Side-chain replacements in an antibody against a Ruminococcus DUF2577 protein

The antibody Fv covers a surface of the target, a DUF2577 family protein from Ruminococcus, made of several strands, neighbouring loops and a short helix. Greasy side chains lie there among serines and charged residues. Every structure and outcome below is computed, and none has been measured.

Target sequence: MSDASSIKALFQSLIPSQLSIITARVTSASPLKCVSCNNEKLQISSGSLIVPNHLKKHTETVNFFIDNKNYKDVKMTIDSSLKVNDIVLLLYLEQKSKFLVIGKGG

Starting Fv: VH: EVQLQESGPSLVKPSQTLSLTCSVTGDSVTSDDWSWIRKFPGNKLEYMGYIDDDGDTEYHPSLKSRISITRDTSKNQYYLQLNSVTTEDTATYYCASHTGDVWGAGTTVTVSS VL: DIVLTQSPATLSVTPGDSVSLSCRASQSILYILHWYQQKSHESPRLLIKYANKLESGIPSRFSGSGSGTDFTLSINSVETEDFGMYFCQQRFDHPLTFGGGTKLEIK

This is the structural model for those sequences.
């Protein structure tokens, strides 16, 4: 057995299975559904997706400095909701057996 | 070492509620996610649902209208409640860690008149 | 729901034989498939995680392979303690589902 074969086998045994990141395209917004960009047979249903609040319509309280004036405690509505054909990054959470939407790609 | 033990009735009448307890030792019920799985006659396994470390639940869609999974942190236990049972609910019921590495011994429940 | 089809339903072998058990998924599940063993009057025991990752304490004669839709559990040189039921489980999409099982029995 060559040293290269032994080293390759060692690295393959050490490759972690803990983190799977895939890119997916939203195929339905309500209910949310995705398909992998790299494999259209890789379909993910709404029950397997976790959408963080910043990717939903939400309100934030913010402070502004504009033209040397302070504006405090202003409510701002942010709607970054996922839409059909959005590209998303999905992180597989082993403990939950679900995919977390970690962001929009582009 | 984490250990799980199911307890509850072995016989339940149709239309009644099946209630099972899983006692957790060696870990806190709030530090992990916990499942209920059942095995029907004929060796078919069904994942019924789980309760996560935050107390949120996820249920099999076919059971969602009649299943409840809850926990009691002071007793270090979690529970299965299945309403309106029929003979088709006759099975061996297991509690397990959600990741599937720890299982209870199982308890057989017969639904019969 | 993702359907897992295990074959054969029953596999009769002599101790010392090497065997392969099949699990086929109705859609791609990447490699997010677990294998369990259940002997008579026992609870299920996790053998393999994520298609090919051997669980701690499981003998090295067990191995898993496959990805996408086709998965295999292999047992090199079956021992008398290995007879029982084997189930695959997908954890890719909810609801989580199990295969119908393969019974490994002595010839």
């Amino acid at each position: 057995m060559s040293d290269a074969s032994s080293i390759k086998a060692l690295f393959q045994s050490l490759i972690p299975s803990q983190l799977s990141i895939i890119t997916a395209r939203v195929t339905s917004a309500s209910p949310l559904k995705c398909v992998s960009c790299n494999n259209e047979k890789l379909q993910i249903s709404s029950g397997s997706l976790i959408v963080p609040n910043h990717l939903k319509k939400h309100t934030e309280t913010v402070n502004f400095f504009i033209d040397n004036k302070n504006y405090k405690d202003v409510k701002m509505t942010i709607d970054s909701s996922l839409k059909v054909n959005d590209i998303v990054l999905l992180l597989y959470l082993e403990q939950k057996s679900k995919f977390l939407v970690i962001g929009k790609g582009g | 070492e984490v250990q799980l033990q199911e307890s509850g009735p072995s016989l339940v009448k149709p239309s009644q509620t099946l209630s099972l307890t899983c006692s957790v030792t060696g870990d806190s019920v709030t530090s992990d996610d916990w499942s209920w799985i059942r095995k029907f006659p004929g060796n078919k396994l069904e994942y019924m649902g789980y309760i996560d470390d935050d107390g949120d639940t996820e249920y099999h869609p076919s059971l969602k209208s009649r299943i409840s999974i809850t926990r009691d942190t002071s007793k270090n236990q979690y529970y299965l409640q299945l309403n309106s049972v029929t003979t088709e609910d006759t099975a061996t019921y297991y509690c397990a860690s959600h990741t599937g590495d720890v299982w209870g011994a199982g308890t057989t429940v017969t639904v019969s008149s | 729901d993702i359907v897992l089809t295990q074959s054969p339903a029953t596999l009769s072998v002599t101790p010392g034989d090497s065997v392969s058990l099949s699990c086929r998924a109705s859609q791609s599940i990447l490699y997010i498939l677990h294998w369990y063993q259940q002997k008579s009057h026992e609870s299920p025991r996790l053998l393999i995680k994520y298609a090919n990752k051997l669980e701690s304490g499981i003998p090295s004669r067990f191995s898993g392979s496959g990805s996408g839709t086709d998965f295999t559990l292999s047992i090199n040189s079956v021992e008398t303690e290995d007879f029982g039921m084997y189930f695959c489980q997908q954890r890719f999409d909810h609801p989580l589902t199990f295969g119908g099982g393969t019974k490994l029995e002595i010839k």

Antibody residues are labelled HC (heavy chain) or LC (light chain) and numbered sequentially along each chain. Residues without a chain label belong to the target. Each mutant is compared with the parent sequence, the best design so far.

1. LC S28T replaces a CDR-L1 serine that rests against the target's Leu42. The mutant ranks lower. Threonine touches the same leucine, so the contacts offer no explanation; its branched side chain may suit the loop less well.

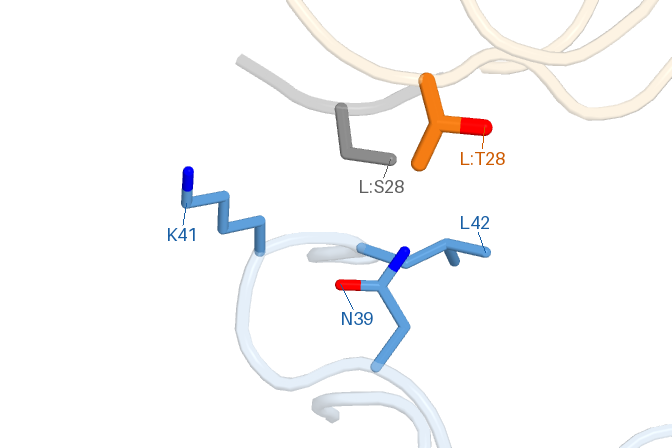
LC S28T beside the target's Asn39, Lys41 and Leu42, with the old side chain gray, the new one orange and target residues blue. These views use one predicted model apiece and draw its polar contacts as dashes; some don't hold up in repeat predictions, and the text doesn't count them.

2. HC E58H + LC Y50I + LC F92L + LC D93S alters a salt bridge to Lys98, packing on Tyr92 and Glu94, packing on Leu42, Ile44 and Phe99, and hydrogen bonds to Ser45 and Ser48, respectively. The ranking is essentially unchanged. LC Leu92 keeps Leu42 and Phe99, LC Ser93 bonds to the Gln43 backbone, and HC Asp33 takes over pairing with Lys98. New contacts may offset those lost.

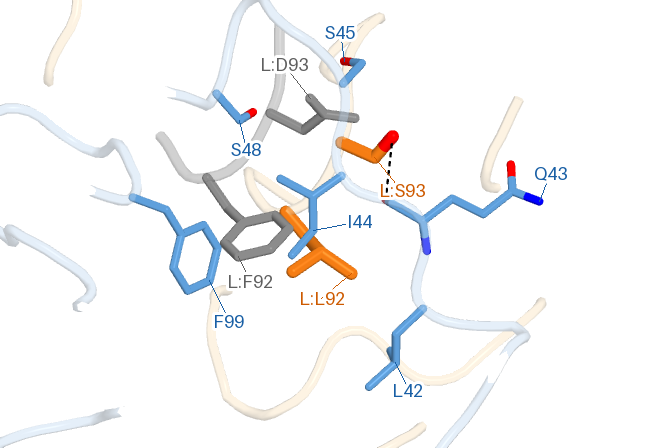
LC F92L + LC D93S near the target's Leu42, Ile44, Ser45, Ser48 and Phe99.

3. HC D32L changes a CDR-H1 aspartate that only grazes Gln95. Predicted affinity holds level. Leucine finds no lasting contact, suggesting that this peripheral position has little to offer a greasy side chain.

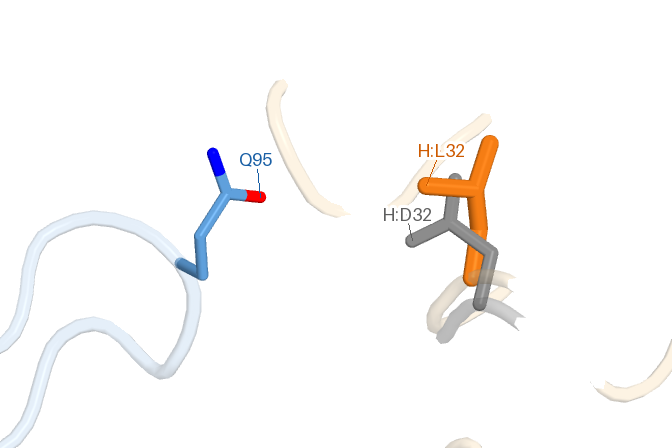
HC D32L near the target's Gln95.

4. HC D53T removes a CDR-H2 salt bridge to Lys96. The mutant ranks about the same. Threonine hardly reaches the lysine, but HC Asp33 and HC Asp52 still pair with it, probably making this acid redundant.

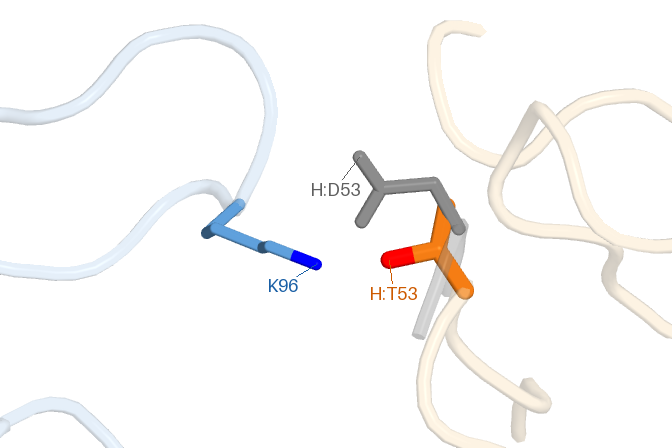
HC D53T near the target's Lys96.

5. HC T99S + LC Y31W + LC R91Y + LC F92L changes residues that, in order, brush Gln95, bond to Ser20, bond to Tyr92 and Ser97, and cover Leu42, Ile44 and Phe99. The calculation disfavors the combination. The new tryptophan and tyrosine lie against Ser20 and Ser97 without hydrogen bonding to them, and the leucine no longer covers Ile44. Losing polar partners may be costly, but no single replacement can be blamed.

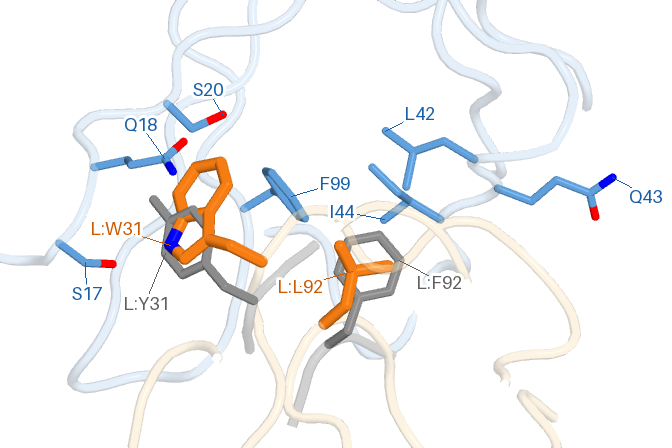
LC F92L + LC Y31W near the target's Gln18, Ser20, Leu42, Ile44 and Phe99.

6. HC Y50N + LC L30M replaces a tyrosine at the fringe of Lys96 and Lys98 and a CDR-L1 leucine lying on Leu42. This mutant ranks higher and becomes the parent sequence. The asparagine makes no steady contact, while the methionine spans both Leu42 and Ile22. Wider hydrophobic coverage by a long, flexible side chain is a plausible cause, though the two replacements are not separated.

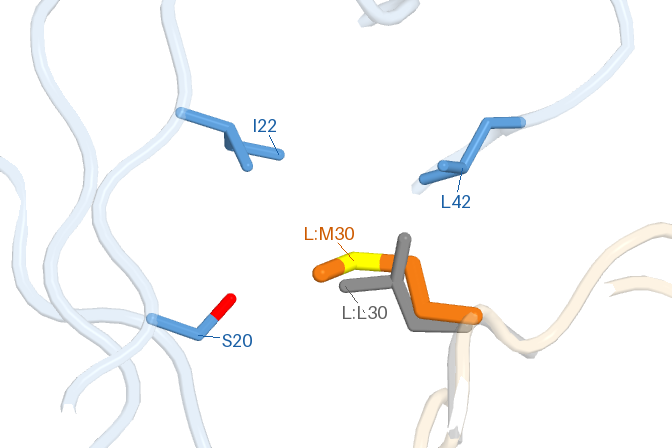
LC L30M near the target's Ser20, Ile22 and Leu42.

7. LC F92Y adds a hydroxyl to the CDR-L3 ring that sits on Leu42, Ile44 and Phe99. Predicted affinity falls. Tyrosine retains that packing and even bonds to the Gln43 backbone. Perhaps the bond fails to repay the cost of crowding a polar group into a greasy patch.

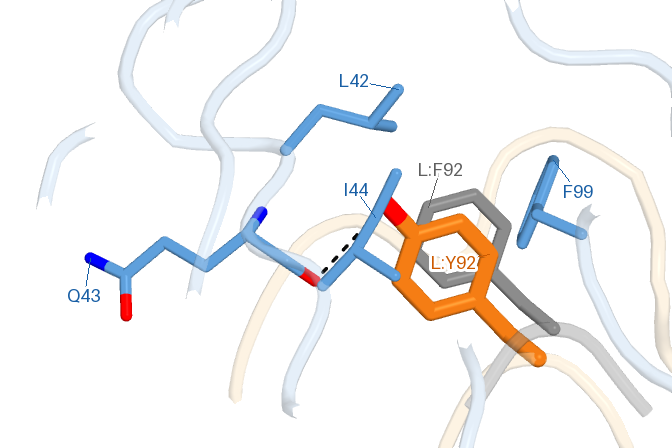
LC F92Y among the target's Leu42, Gln43, Ile44 and Phe99.

8. LC S28P replaces a serine that now only skims Asn39, Lys41 and Leu42. The calculation favors it, and it is carried forward. Proline packs against Lys41 and Leu42. Its ring supplies nonpolar surface and restricts the backbone, so it may hold CDR-L1 in a fitting shape that threonine cannot enforce.

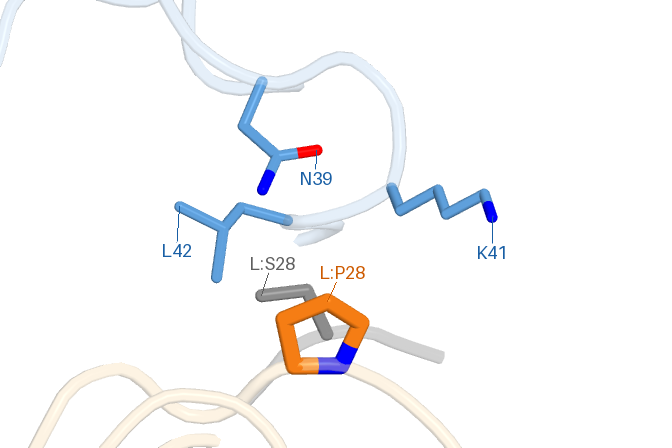
LC S28P beside the target's Asn39, Lys41 and Leu42.

9. HC E58W + HC H98G + LC M30H + LC D93E changes the respective partners of Lys98, Lys96, Ile22 with Leu42, and Ser45 with Ser48. The set is expected to hurt binding. LC Glu93 preserves the aspartate's hydrogen bonds, but the HC replacements give up the Lys98 salt bridge and the hold on Lys96, and LC His30 misses Ile22. Any of these losses could contribute.

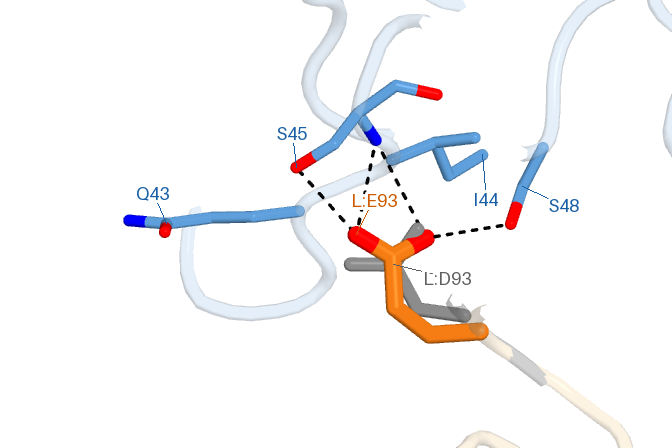
LC D93E near the target's Gln43, Ile44, Ser45 and Ser48.

10. HC N50Y + LC Y31Q + LC I32K + LC F92L replaces an asparagine with no steady contact, a tyrosine bonded to Ser20, an isoleucine on Tyr92, and the phenylalanine on Leu42, Ile44 and Phe99. Predicted affinity rises, making this the parent sequence. LC Gln31 has no lasting partner, but LC Lys32 takes over Ser20 while still lying against Tyr92. Lysine suits both jobs, with its nonpolar stem and hydrogen-bonding tip. The restored HC Tyr50 meets Lys98, and LC Leu92 keeps Leu42 and Phe99. The gain can be credited only to the group.

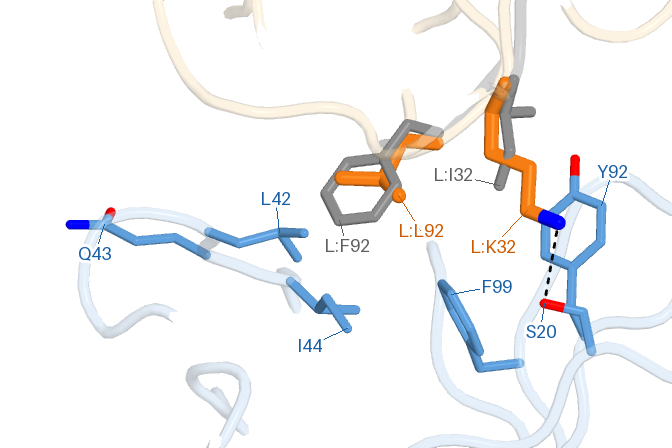
LC F92L + LC I32K near the target's Ser20, Leu42, Tyr92 and Phe99.

11. HC Y50F takes the hydroxyl off the CDR-H2 ring lying against Lys98. The ranking barely moves. Phenylalanine packs on the same lysine, so the hydroxyl appears dispensable.

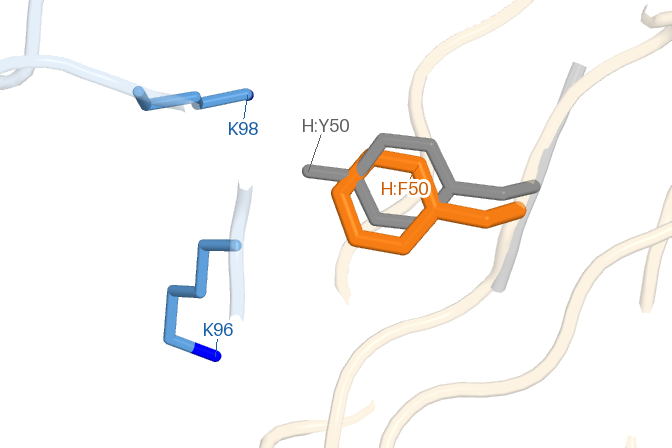
HC Y50F near the target's Lys96 and Lys98.

12. LC D93A trims the CDR-L3 aspartate that touches Ile44 and hydrogen bonds to Ser45 and Ser48. The mutant ranks worse. Alanine makes only faint contact with Ser48, and the lost bonds are the likely cause. Serine, tolerated here alongside other replacements in mutant 2, could still bond to the target's backbone; a methyl group cannot.

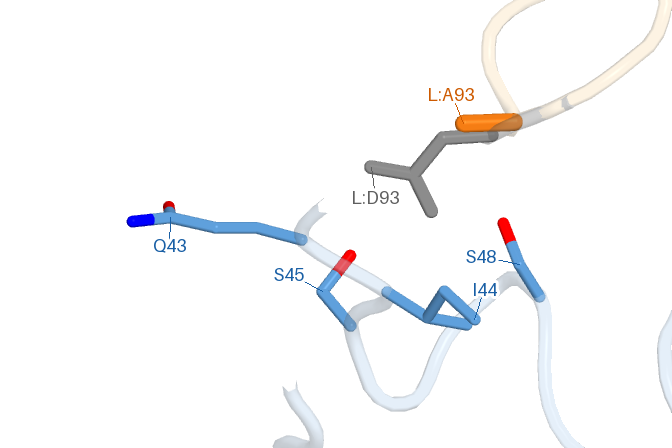
LC D93A near the target's Ile44, Ser45 and Ser48.

13. HC H98F replaces the CDR-H3 histidine that packs on Lys96 and bonds to its backbone and to Ser97. The calculation shows no clear preference. Phenylalanine lies across Gln95, Lys96 and Ser97, while LC Arg91 and LC His94 pick up hydrogen bonds there. These gains may balance the losses, which include the HC Asp52 salt bridge.

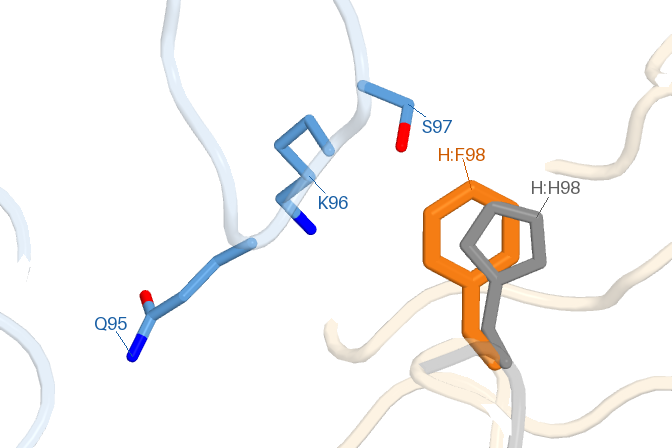
HC H98F near the target's Gln95, Lys96 and Ser97, with the old binder laid onto the new pose.

14. LC Y50E replaces a CDR-L2 tyrosine resting on Tyr92 and Glu94. Predicted affinity is about the same. Glutamate loses Tyr92 and puts a like charge beside Glu94. The contacts do not explain this tolerance, though water may screen the repulsion.

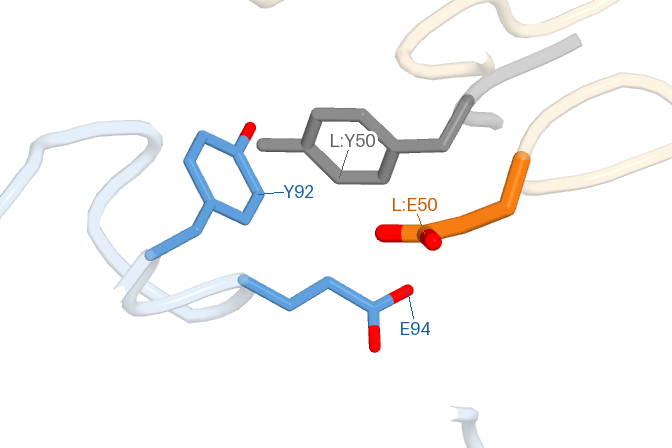
LC Y50E near the target's Tyr92 and Glu94.

15. HC D32N neutralizes an aspartate that now hydrogen bonds to Gln95. The mutant ranks neither higher nor lower. Asparagine scarcely touches the glutamine, so that bond seems to contribute little.

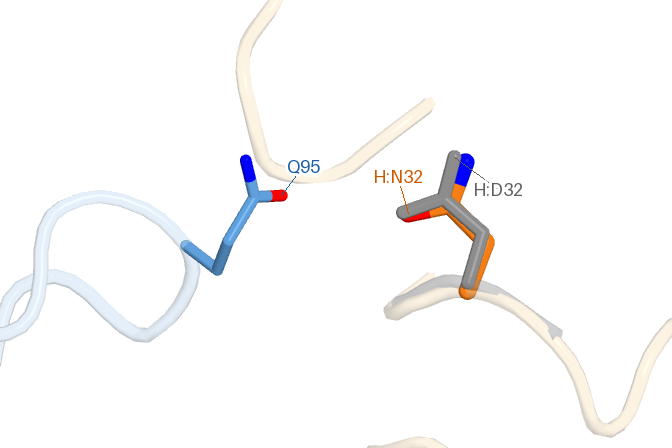
HC D32N near the target's Gln95.

16. LC Y50H puts a smaller, polar ring in place of the tyrosine on Tyr92 and Glu94. The ranking again stays level. Histidine bonds to Glu94 but leaves Tyr92. With glutamate also tolerated, this position appears undemanding.

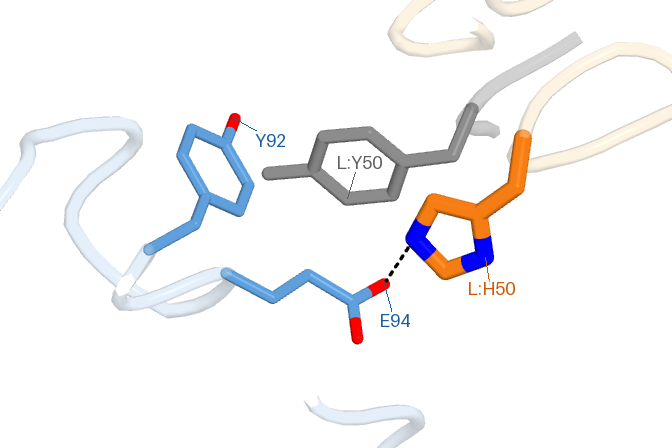
LC Y50H near the target's Tyr92 and Glu94.

Mutant 10 is the best design overall and ranks far higher than the start, with a confidently predicted interface. It carries LC S28P + LC L30M + LC Y31Q + LC I32K + LC F92L, and its HC is back to the starting sequence.

Final Fv: VH: EVQLQESGPSLVKPSQTLSLTCSVTGDSVTSDDWSWIRKFPGNKLEYMGYIDDDGDTEYHPSLKSRISITRDTSKNQYYLQLNSVTTEDTATYYCASHTGDVWGAGTTVTVSS VL: DIVLTQSPATLSVTPGDSVSLSCRASQPIMQKLHWYQQKSHESPRLLIKYANKLESGIPSRFSGSGSGTDFTLSINSVETEDFGMYFCQQRLDHPLTFGGGTKLEIK

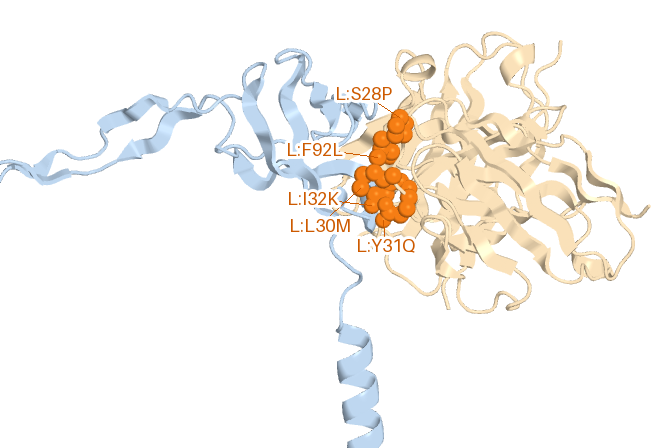
The final complex, with the target pale blue, the binder pale orange and side chains that differ from the start as orange spheres.

The predictions favor nonpolar cover for the target's Ile22, Leu42 and Phe99: proline at LC 28, methionine at LC 30, and leucine or phenylalanine at LC 92. Beside that patch they favor hydrogen-bonding side chains, with LC Asp93 serving Ser45 and Ser48 and LC Lys32 reaching Ser20 while lying on Tyr92. The support for LC Met30, LC Lys32 and LC Leu92 comes only from combined replacements. LC Arg91 and LC His94 complete the modelled interface around Tyr92, Ser48 and Ser97.

The target's Lys96 and Lys98 are met by HC acids, although HC Asp53 can be spared. HC 32, HC 50, HC 98 and LC 50 accept the single replacements tried, without predicted gain. The calculation advises against threonine at LC 28, tyrosine at LC 92 and alanine at LC 93, and suggests caution about stripping away several polar contacts at once.